Variants of an antibody Fv against ribosomal protein bL21

The starting design was an antibody Fv lying across the strands and adjoining loops of large ribosomal subunit protein bL21 from Thermosipho africanus. All structures and outcomes here were computed from predicted interfaces rather than measured.

Target: MYAIVESGGKQFRVEPGKVFFTERVVGKGEGEEVKLDKVLMVKTDDGKVLVGKPYLENVEIKGTIVEHGRARKVIVGKFRPRKNYRRIKGHRQWYTAIKVEEIQVK

Starting design: VH: QVELVQSGAEVKKPGESLKISCKGSGYIEVLNHWGWVRQAPGKGLEWMGIIDLNNGYTRYSPSFQGQVTISADKSISTAYLQWSSLKASDTAMYYCATAFKYGITLRYWGQGTLVTVSS VL: DIALTQPASVSGSPGQSITISCTGTSSDFGDDSDLSWYQQHPGKAPKLMIYIVSKRASGVSNRFSGSKSGNTASLTISGLQAEDEADYYCSSDDTDLFITVFGGGTKLTVL

The two are predicted to dock like this:
């Protein structure tokens, strides 16, 4: 069983017992529960595919925050009005790692 | 839950080889970076190095480069620390610990393996 | 080239607040480096308490807080309790070079 969820404007495949990395979740610390309510699709263990319009409202997905972190530096900017000024910028994106506890179809 | 279980204590003589292990269970597939940390009796923590289990990339502390080998077997979620010729000064507690794939912060720790090297 | 300096020991009484410092170079505290704190009780593995300067790991009491100013990181323990007696290590985790350095450790005694 897995689901496709929208989180932080991006789509993620989620499975019970697995961890996925999404954009920063504010207002909650490590160990706190989150609900993933923007569920686009669920594939059940028996092979059925449930598709939302755009979201499935009878699906409840719970997760636990396991890390708030920063990714490695990514160089931003790509061309040159001033070569040594623009090409050297770096940025480390914040992320939240969430362990999916359960996908429940009602 | 993540659990790291290390191989048992070792008593060795100088000049002998040794390979110790650290096996993970739980949601370990996103815990790509596995590190080894040394602690000599009564001393502080020393970072020895780290391995990415997915591609085998290793990075050693300058103090341990060439002194030990860090390796892994991804198929059994196991990292290894190996000496070709032990010295008495290798007597220490050795911890493995893991970090999530986007960082190197050592989050989950094994119980430690005590290595004693004496005549 | 990376070195982190901690006091060898600190002490406090139950209920007090104490602060443990960790001082390094500008490279230890740059944008590519993350500061962490570990607690170690005698005979036990280290436990991650604080990461990325101020974020508490799961299960860590809110009596523990982390901060940074210039090239000094601080771990503050409020409402000191007997079980806080342990060794504390800071680390600088360089995510670009994939290198970690530990501080020398601080023994906290609760009097």
């Amino acid at each position: 069983m897995y689901a496709i969820v929208e989180s932080g404007g991006k789509q993620f495949r989620v499975e019970p017992g697995k961890v996925f990395f999404t954009e920063r979740v504010v207002g909650k610390g490590e160990g706190e529960e989150v609900k993933l309510d923007k569920v686009l699709m669920v594939k059940t263990d028996d092979g059925k595919v449930l598709v939302g319009k755009p979201y499935l409202e009878n699906v409840e997905i719970k997760g636990t925050i396991v890390e708030h972190g920063r990714a490695r530096k990514v160089i931003v900017g790509k061309f040159r009005p001033r070569k040594n000024y623009r090409r050297i910028k770096g940025h480390r994106q914040w992320y939240t790692a969430i362990k999916v506890e359960e996908i429940q179809v009602k | 839950q993540v659990e790291l279980v290390q191989s048992g204590a070792e008593v060795k003589k100088p000049g002998e080889s040794l390979k110790i292990s650290c096996k993970g269970s739980g949601y370990i597939e996103v815990l790509n970076h596995w590190g080894w940390v040394r602690q000599a009796p009564g001393k502080g923590l020393e970072w020895m190095g780290i391995i990415d289990l997915n591609n085998g990339y290793t990075r050693y502390s300058p103090s341990f480069q060439g002194q030990v080998t860090i390796s892994a077997d991804k198929s059994i979620s196991t990292a290894y620390l190996q000496w070709s010729s032990l010295k008495a000064s290798d007597t220490a507690m050795y911890y493995c610990a893991t970090a999530f794939k986007y960082g190197i912060t050592l989050r989950y720790w094994g119980q430690g393996t005590l290595v004693t090297v004496s005549s | 080239d990376i070195a982190l300096t901690q006091p060898a020991s600190v002490s406090g009484s139950p209920g007090q607040s104490i602060t443990i410092s960790c001082t390094g170079t500008s490279s230890d505290f740059g944008d590519d480096s993350d500061l962490s704190w570990y607690q170690q009780h005698p005979g036990k593995a280290p436990k991650l308490m604080i990461y990325i300067v101020s974020k508490r790991a799961s299960g860590v009491s809110n009596r523990f807080s982390g901060s940074k100013s210039g090239n000094t990181a601080s771990l503050t323990i409020s409402g000191l309790q007997a079980e806080d007696e342990a060794d504390y290590y800071c680390s600088s985790d360089d995510t670009d070079l994939f290198i970690t350095v530990f501080g020398g450790g601080t023994k906290l005694t609760v009097l």

Numbering runs sequentially along each chain. Heavy Tyr27, Val30, Phe100 and Tyr102 covered a largely nonpolar target patch of Val19, Phe21, Val66 and Tyr95, while heavy Arg107 paired with target Glu30 and Glu67. Light CDR-L2 lay against target His68, Gly69, Arg70 and Trp94, and light-chain aspartates met a basic target surface of Arg70, Arg72, Lys73 and Arg92. Each trial was compared with the baseline, the best design up to that point.

Trial 1. Tryptophan in place of heavy Phe100, in CDR-H3, was computed to be unfavorable. The phenylalanine had nestled among target Phe21, Val66 and Glu67. The larger indole may not have fitted there, but the variant could not be placed reliably on the target. The baseline stood.

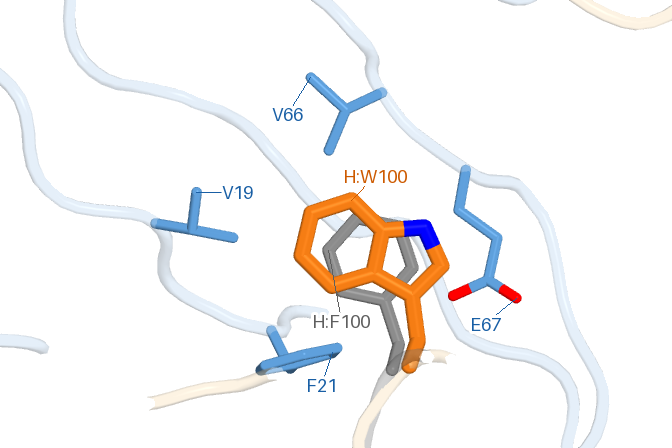
Tryptophan (orange) in place of heavy Phe100 (gray), with target Val19, Phe21, Val66 and Glu67 in blue. The close-ups each come from a single predicted structure, whose polar contacts are dashed; some don't hold up in repeat predictions, and the text doesn't count them.

Trial 2. Tryptophan in place of heavy Lys101, with lysine in place of light Tyr51, was computed to be strongly unfavorable. Heavy Lys101 had rested on target Phe21. Light Tyr51, a framework residue, had lain against target Glu67 and His68, hydrogen bonding to Glu30 and the His68 backbone. Without a dependable model of the new complex, neither mutation could be singled out, and both were dropped.

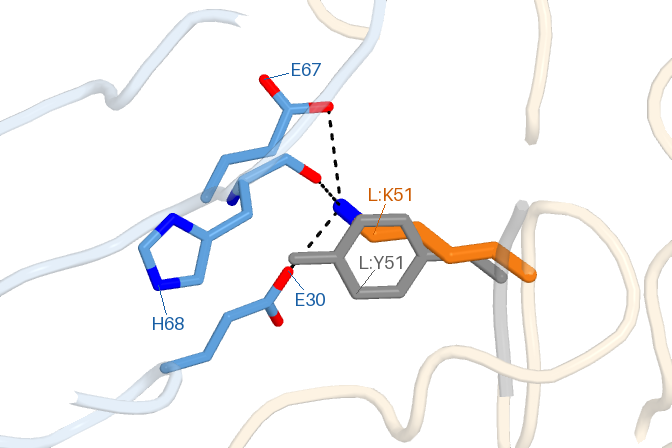
Lysine in place of light Tyr51, with target Glu30, Glu67 and His68.

Trial 3. Glutamine in place of heavy Lys101 was computed to be neutral and was not kept. Both side chains leaned on target Phe21, suggesting that this CDR-H3 position used its methylene groups more than its charge.

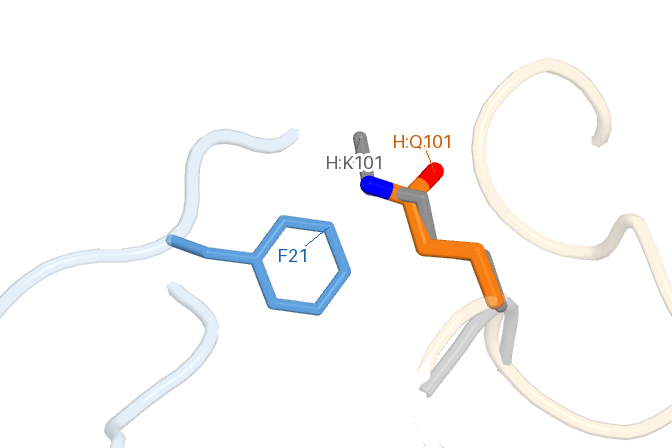
Glutamine in place of heavy Lys101, with target Phe21.

Trial 4. Two CDR-L2 mutations, leucine in place of light Lys55 and tryptophan in place of light Ser58, were together computed to be favorable. The lysine had touched target His68 and Trp94 but held its positive charge near target Arg24. Leucine kept the Trp94 contact without that charge. Tryptophan preserved the serine's backbone hydrogen bond to target Glu30, and its packing moved from that residue to Gly31, Thr64 and Val66. Less repulsion, more buried surface or both may have helped. The pair entered the baseline.

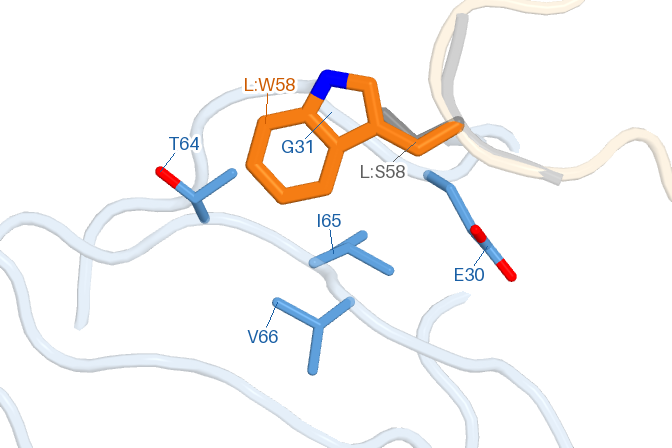
Tryptophan in place of light Ser58, with target Glu30, Gly31, Thr64 and Val66.

Trial 5. Aspartate in place of light Ile52, also in CDR-L2, was computed to be unfavorable. Isoleucine had fitted against target Gly69, Arg70 and Trp94, and aspartate traded that packing for a salt bridge to Arg70. Among other shifts, light Asp31 lost its own bridge to that arginine. The new ion pair apparently did not repay the lost nonpolar contact, and isoleucine stayed.

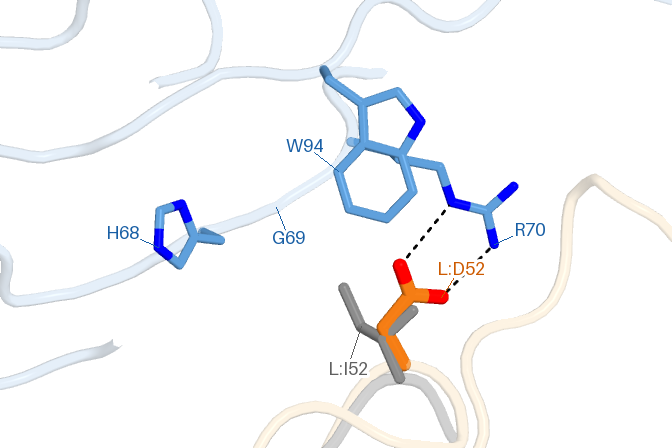
Aspartate in place of light Ile52, with target Gly69, Arg70 and Trp94.

Trial 6. With serine back in place of light Trp58 and glycine in place of light Thr95, the computed effect was neutral. Serine retreated to target Glu30, and glycine gave up the CDR-L3 threonine's contacts with target Arg72 and Arg92. The Fv also shifted, bringing light Asp93 to target Arg72 and the backbone of light Asp32 to target Arg92, which may have offset the losses. The baseline was unchanged.

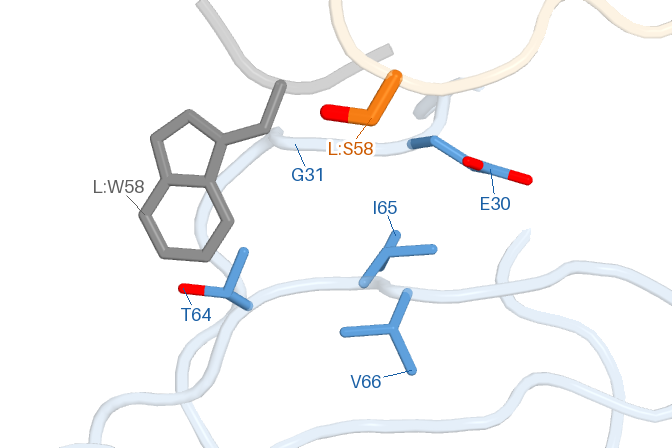
Serine in place of light Trp58, with target Glu30, Gly31, Thr64 and Val66.

Trial 7. Glutamine in place of heavy Lys101 and lysine in place of heavy Arg107 were computed to be neutral as a pair. Glutamine again rested on target Phe21. The new lysine kept the arginine's salt bridge to target Glu30 and, although it no longer bridged to Glu67, hydrogen bonded to the Val66 backbone. Either cation seemed to suit this acidic spot. Neither mutation was retained.

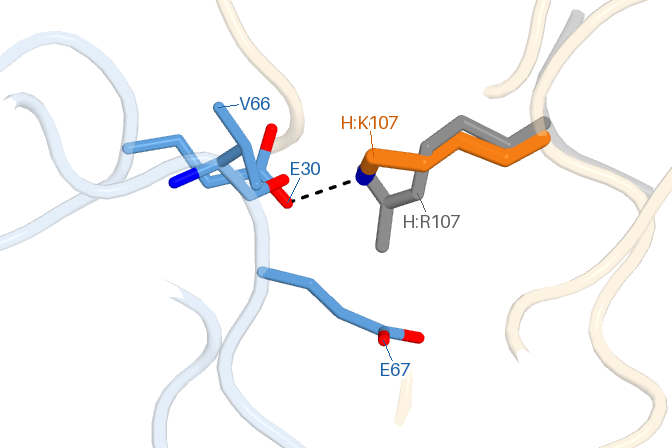
Lysine in place of heavy Arg107, with target Glu30, Val66 and Glu67.

Trial 8. The light chain received alanine in place of Asp32, tyrosine in place of Ile52 and lysine in place of Ala57, a set computed to be unfavorable. Alanine removed a CDR-L1 salt bridge to target Lys73. Tyrosine gained a hydrogen bond to the target Arg70 backbone but lost touch with Trp94, while light residue 57 only grazed target Glu30 in either form. Either lost contact could have mattered, and the set was discarded.

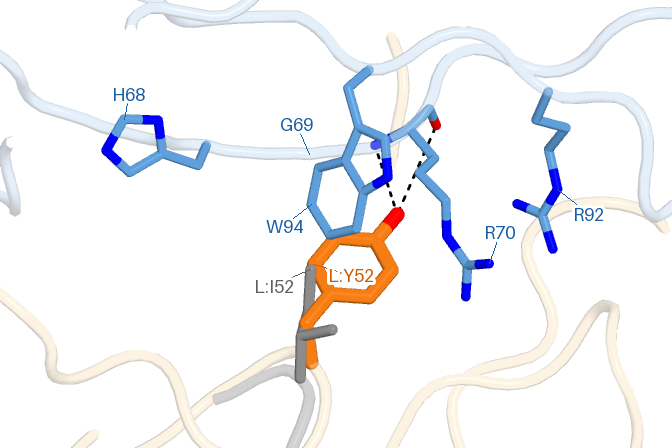
Tyrosine in place of light Ile52, with target Gly69, Arg70 and Trp94.

Trial 9. Isoleucine in place of heavy Tyr27, combined with aspartate in place of light Ile52, was computed to be unfavorable and was not kept. In CDR-H1, isoleucine covered target Val19 and Lys99 as tyrosine had. The aspartate again exchanged packing for a bridge to target Arg70 and, having been unfavorable alone, was the likelier cause.

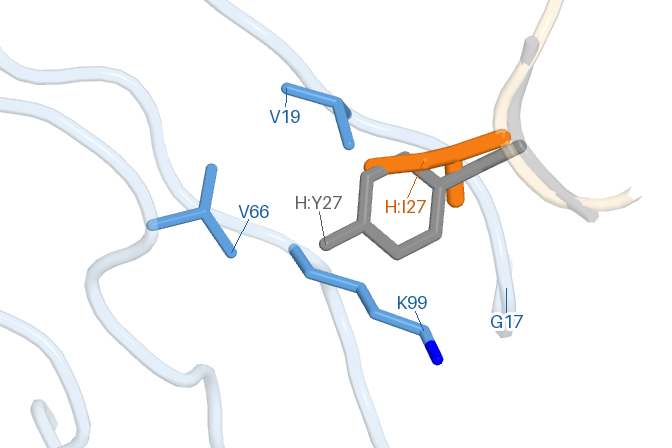
Isoleucine in place of heavy Tyr27, with target Val19 and Lys99.

Trial 10. Methionine in place of light Tyr51 and aspartate in place of light Leu55 gave a neutral computed result. Methionine still touched target Glu67 but lacked the tyrosine's hydrogen bonds, and aspartate only brushed target Trp94, where leucine had packed. Heavy Arg107 gained a hydrogen bond to the target Val66 backbone, but the contacts did not really explain why the losses were tolerated. The baseline held.

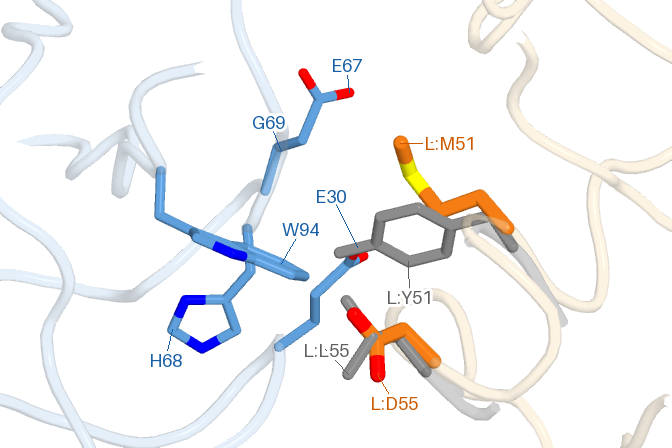
Methionine in place of light Tyr51 and aspartate in place of light Leu55, with target Glu30, Glu67, His68 and Trp94.

Trial 11. In CDR-H3, isoleucine in place of heavy Phe100 and lysine in place of heavy Tyr102 were jointly computed to be unfavorable. Both still reached target Phe21, but isoleucine lost target Val66 and lysine lost target Ala71. The aromatic rings probably covered this patch more fully, though their separate contributions were unresolved. Both rings stayed.

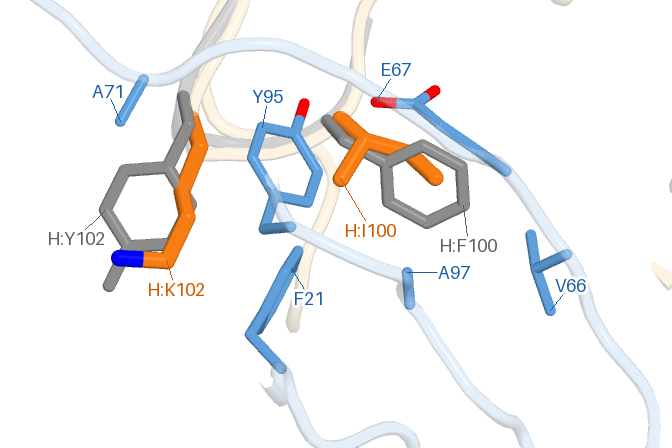
Isoleucine in place of heavy Phe100 and lysine in place of heavy Tyr102, with target Phe21, Val66, Ala71 and Tyr95.

Trial 12. Isoleucine in place of heavy Leu53, glutamine in place of heavy Lys101 and aspartate in place of light Ile52 were computed to be unfavorable in combination. Heavy residue 53, in CDR-H2, made no persistent target contact either way, and glutamine remained on target Phe21. Suspicion again fell on the aspartate, which bridged to target Arg70 but abandoned Gly69 and Trp94. None was carried forward.

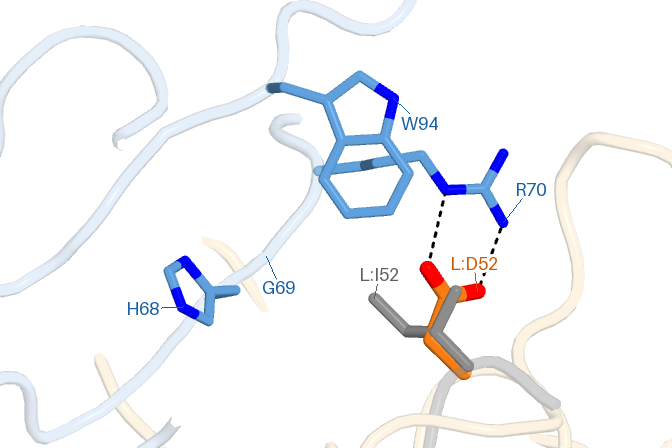
Aspartate in place of light Ile52, with target His68, Gly69, Arg70 and Trp94.

Trial 13. Leucine in place of both heavy Phe100 and heavy Arg107 was computed to be strongly unfavorable. This removed the ring lying against target Phe21 and Val66 along with the charge that paired with target Glu30 and Glu67. Losing both plausibly undermined the CDR-H3 interface, but the predicted placement was too uncertain to interpret. The baseline remained.

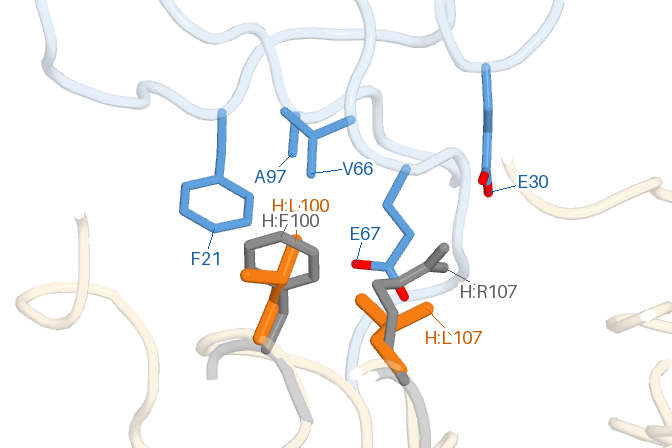
Leucine in place of heavy Phe100 and heavy Arg107, with target Phe21, Glu30, Val66 and Glu67.

Trial 14. This trial put valine in place of heavy Arg107, arginine in place of light Tyr51 and glutamine in place of light Ile52, and was computed to be unfavorable. Valine made no lasting target contact, although the new arginine took over a salt bridge to target Glu67. Glutamine kept only target Trp94 of the isoleucine's partners, and heavy Phe100 slipped off target Phe21. Relocating the charge apparently could not cover these losses, and all three mutations were dropped.

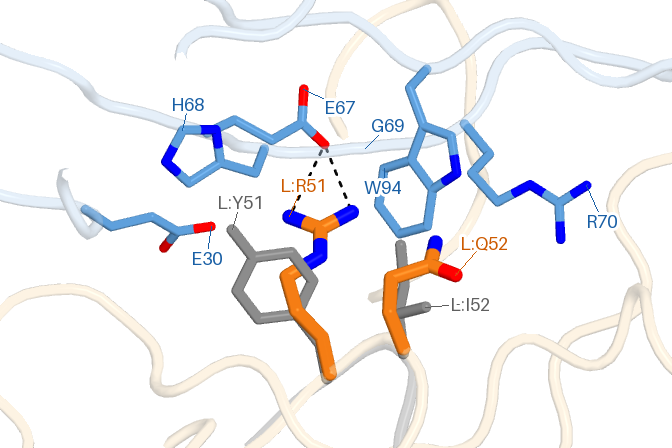
Arginine in place of light Tyr51 and glutamine in place of light Ile52, with target Glu30, Glu67, Arg70 and Trp94.

Trial 15. Serine in place of heavy Gly103 was computed to be favorable. Glycine had just skimmed target Tyr95, and serine added only a glancing contact with target Glu67, which lost its salt bridge to heavy Arg107 and its packing against light Tyr51. The contacts did not account for the gain, though serine may have restrained the CDR-H3 backbone. It joined the baseline.

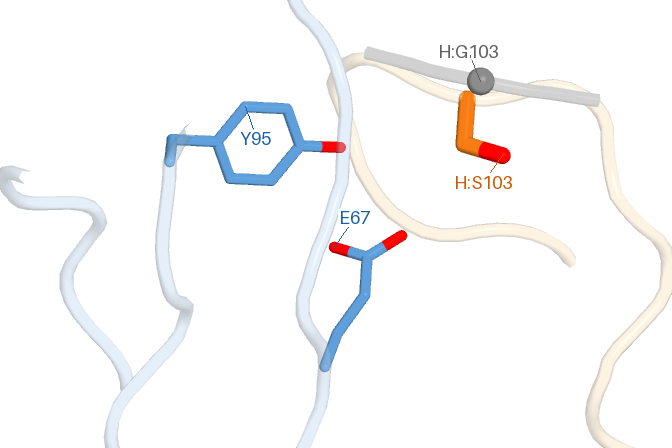
Serine in place of heavy Gly103, with target Glu67 and Tyr95.

Trial 16. Proline in place of heavy Asn32, aspartate in place of heavy Asn55 and threonine in place of light Ile99 were together computed to be favorable. None of the old residues had consistently touched the target, nor did the CDR-H1 proline or CDR-L3 threonine. The CDR-H2 aspartate, however, formed a salt bridge with Arg80 in a target loop. That was a plausible contributor, but it was not tested alone, and heavy Tyr102 and light Asp32 also gained contacts, with target Ala71 and Arg72 respectively. All three mutations were carried forward.

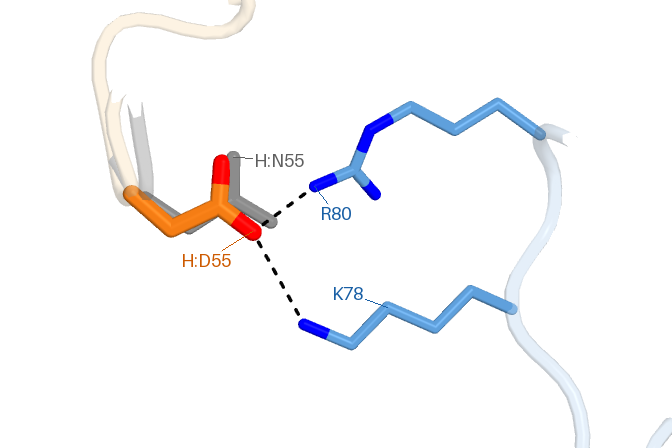
Aspartate in place of heavy Asn55, with target Lys78 and Arg80 and the previous binder superimposed on the new pose.

Trial 17. Isoleucine in place of light Thr95 was computed to be neutral. In this baseline either side chain scarcely reached target Arg92, so exchanging a hydroxyl for hydrocarbon probably had little to act on. Threonine stayed.

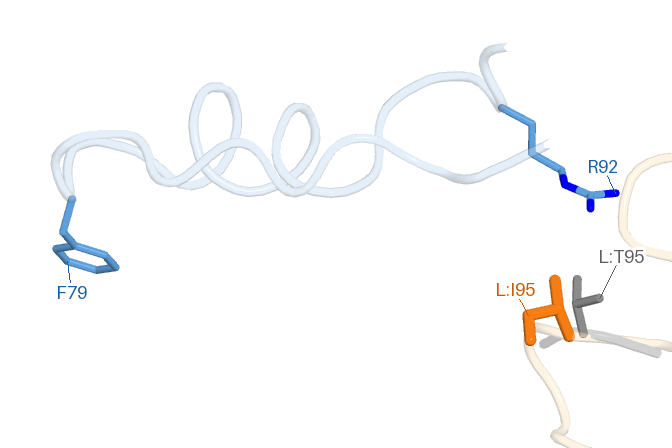
Isoleucine in place of light Thr95, with target Phe79 and Arg92.

The best design came from trial 16 and was computed to be far more favorable than the start. It carried heavy Pro32, Asp55 and Ser103, and light Leu55, Trp58 and Thr99.

Final design: VH: QVELVQSGAEVKKPGESLKISCKGSGYIEVLPHWGWVRQAPGKGLEWMGIIDLNDGYTRYSPSFQGQVTISADKSISTAYLQWSSLKASDTAMYYCATAFKYSITLRYWGQGTLVTVSS VL: DIALTQPASVSGSPGQSITISCTGTSSDFGDDSDLSWYQQHPGKAPKLMIYIVSLRAWGVSNRFSGSKSGNTASLTISGLQAEDEADYYCSSDDTDLFTTVFGGGTKLTVL

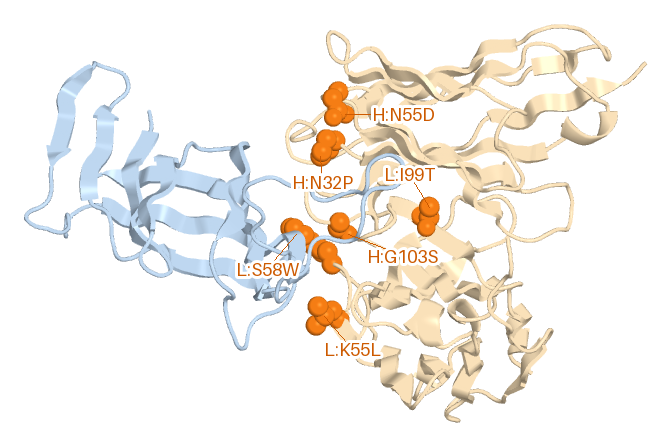
The final complex, with the target in pale blue, the binder in pale orange and side chains that differ from the start as orange spheres.

Against this target, the predictions favored nonpolar packing bordered by complementary charges. They preferred the rings of heavy Phe100 and Tyr102 around target Phe21, the branched hydrocarbon of light Ile52 against target Gly69, Arg70 and Trp94, and a cation at heavy 107 near target Glu30. Aspartates suited the basic surface, with heavy Asp52 and Asp55 at target Arg80, light Asp32 at target Arg72, and light Asp34 at target Arg70 and Arg92. Heavy Ser103 was favored on its own and light Leu55 and Trp58 as a pair, while heavy 101 tolerated glutamine and light 95 isoleucine. The predictions argued against tryptophan at heavy 100, aspartate at light 52 even with its salt bridge, and combinations that stripped CDR-H3 of its aromatic rings or the charge at heavy 107.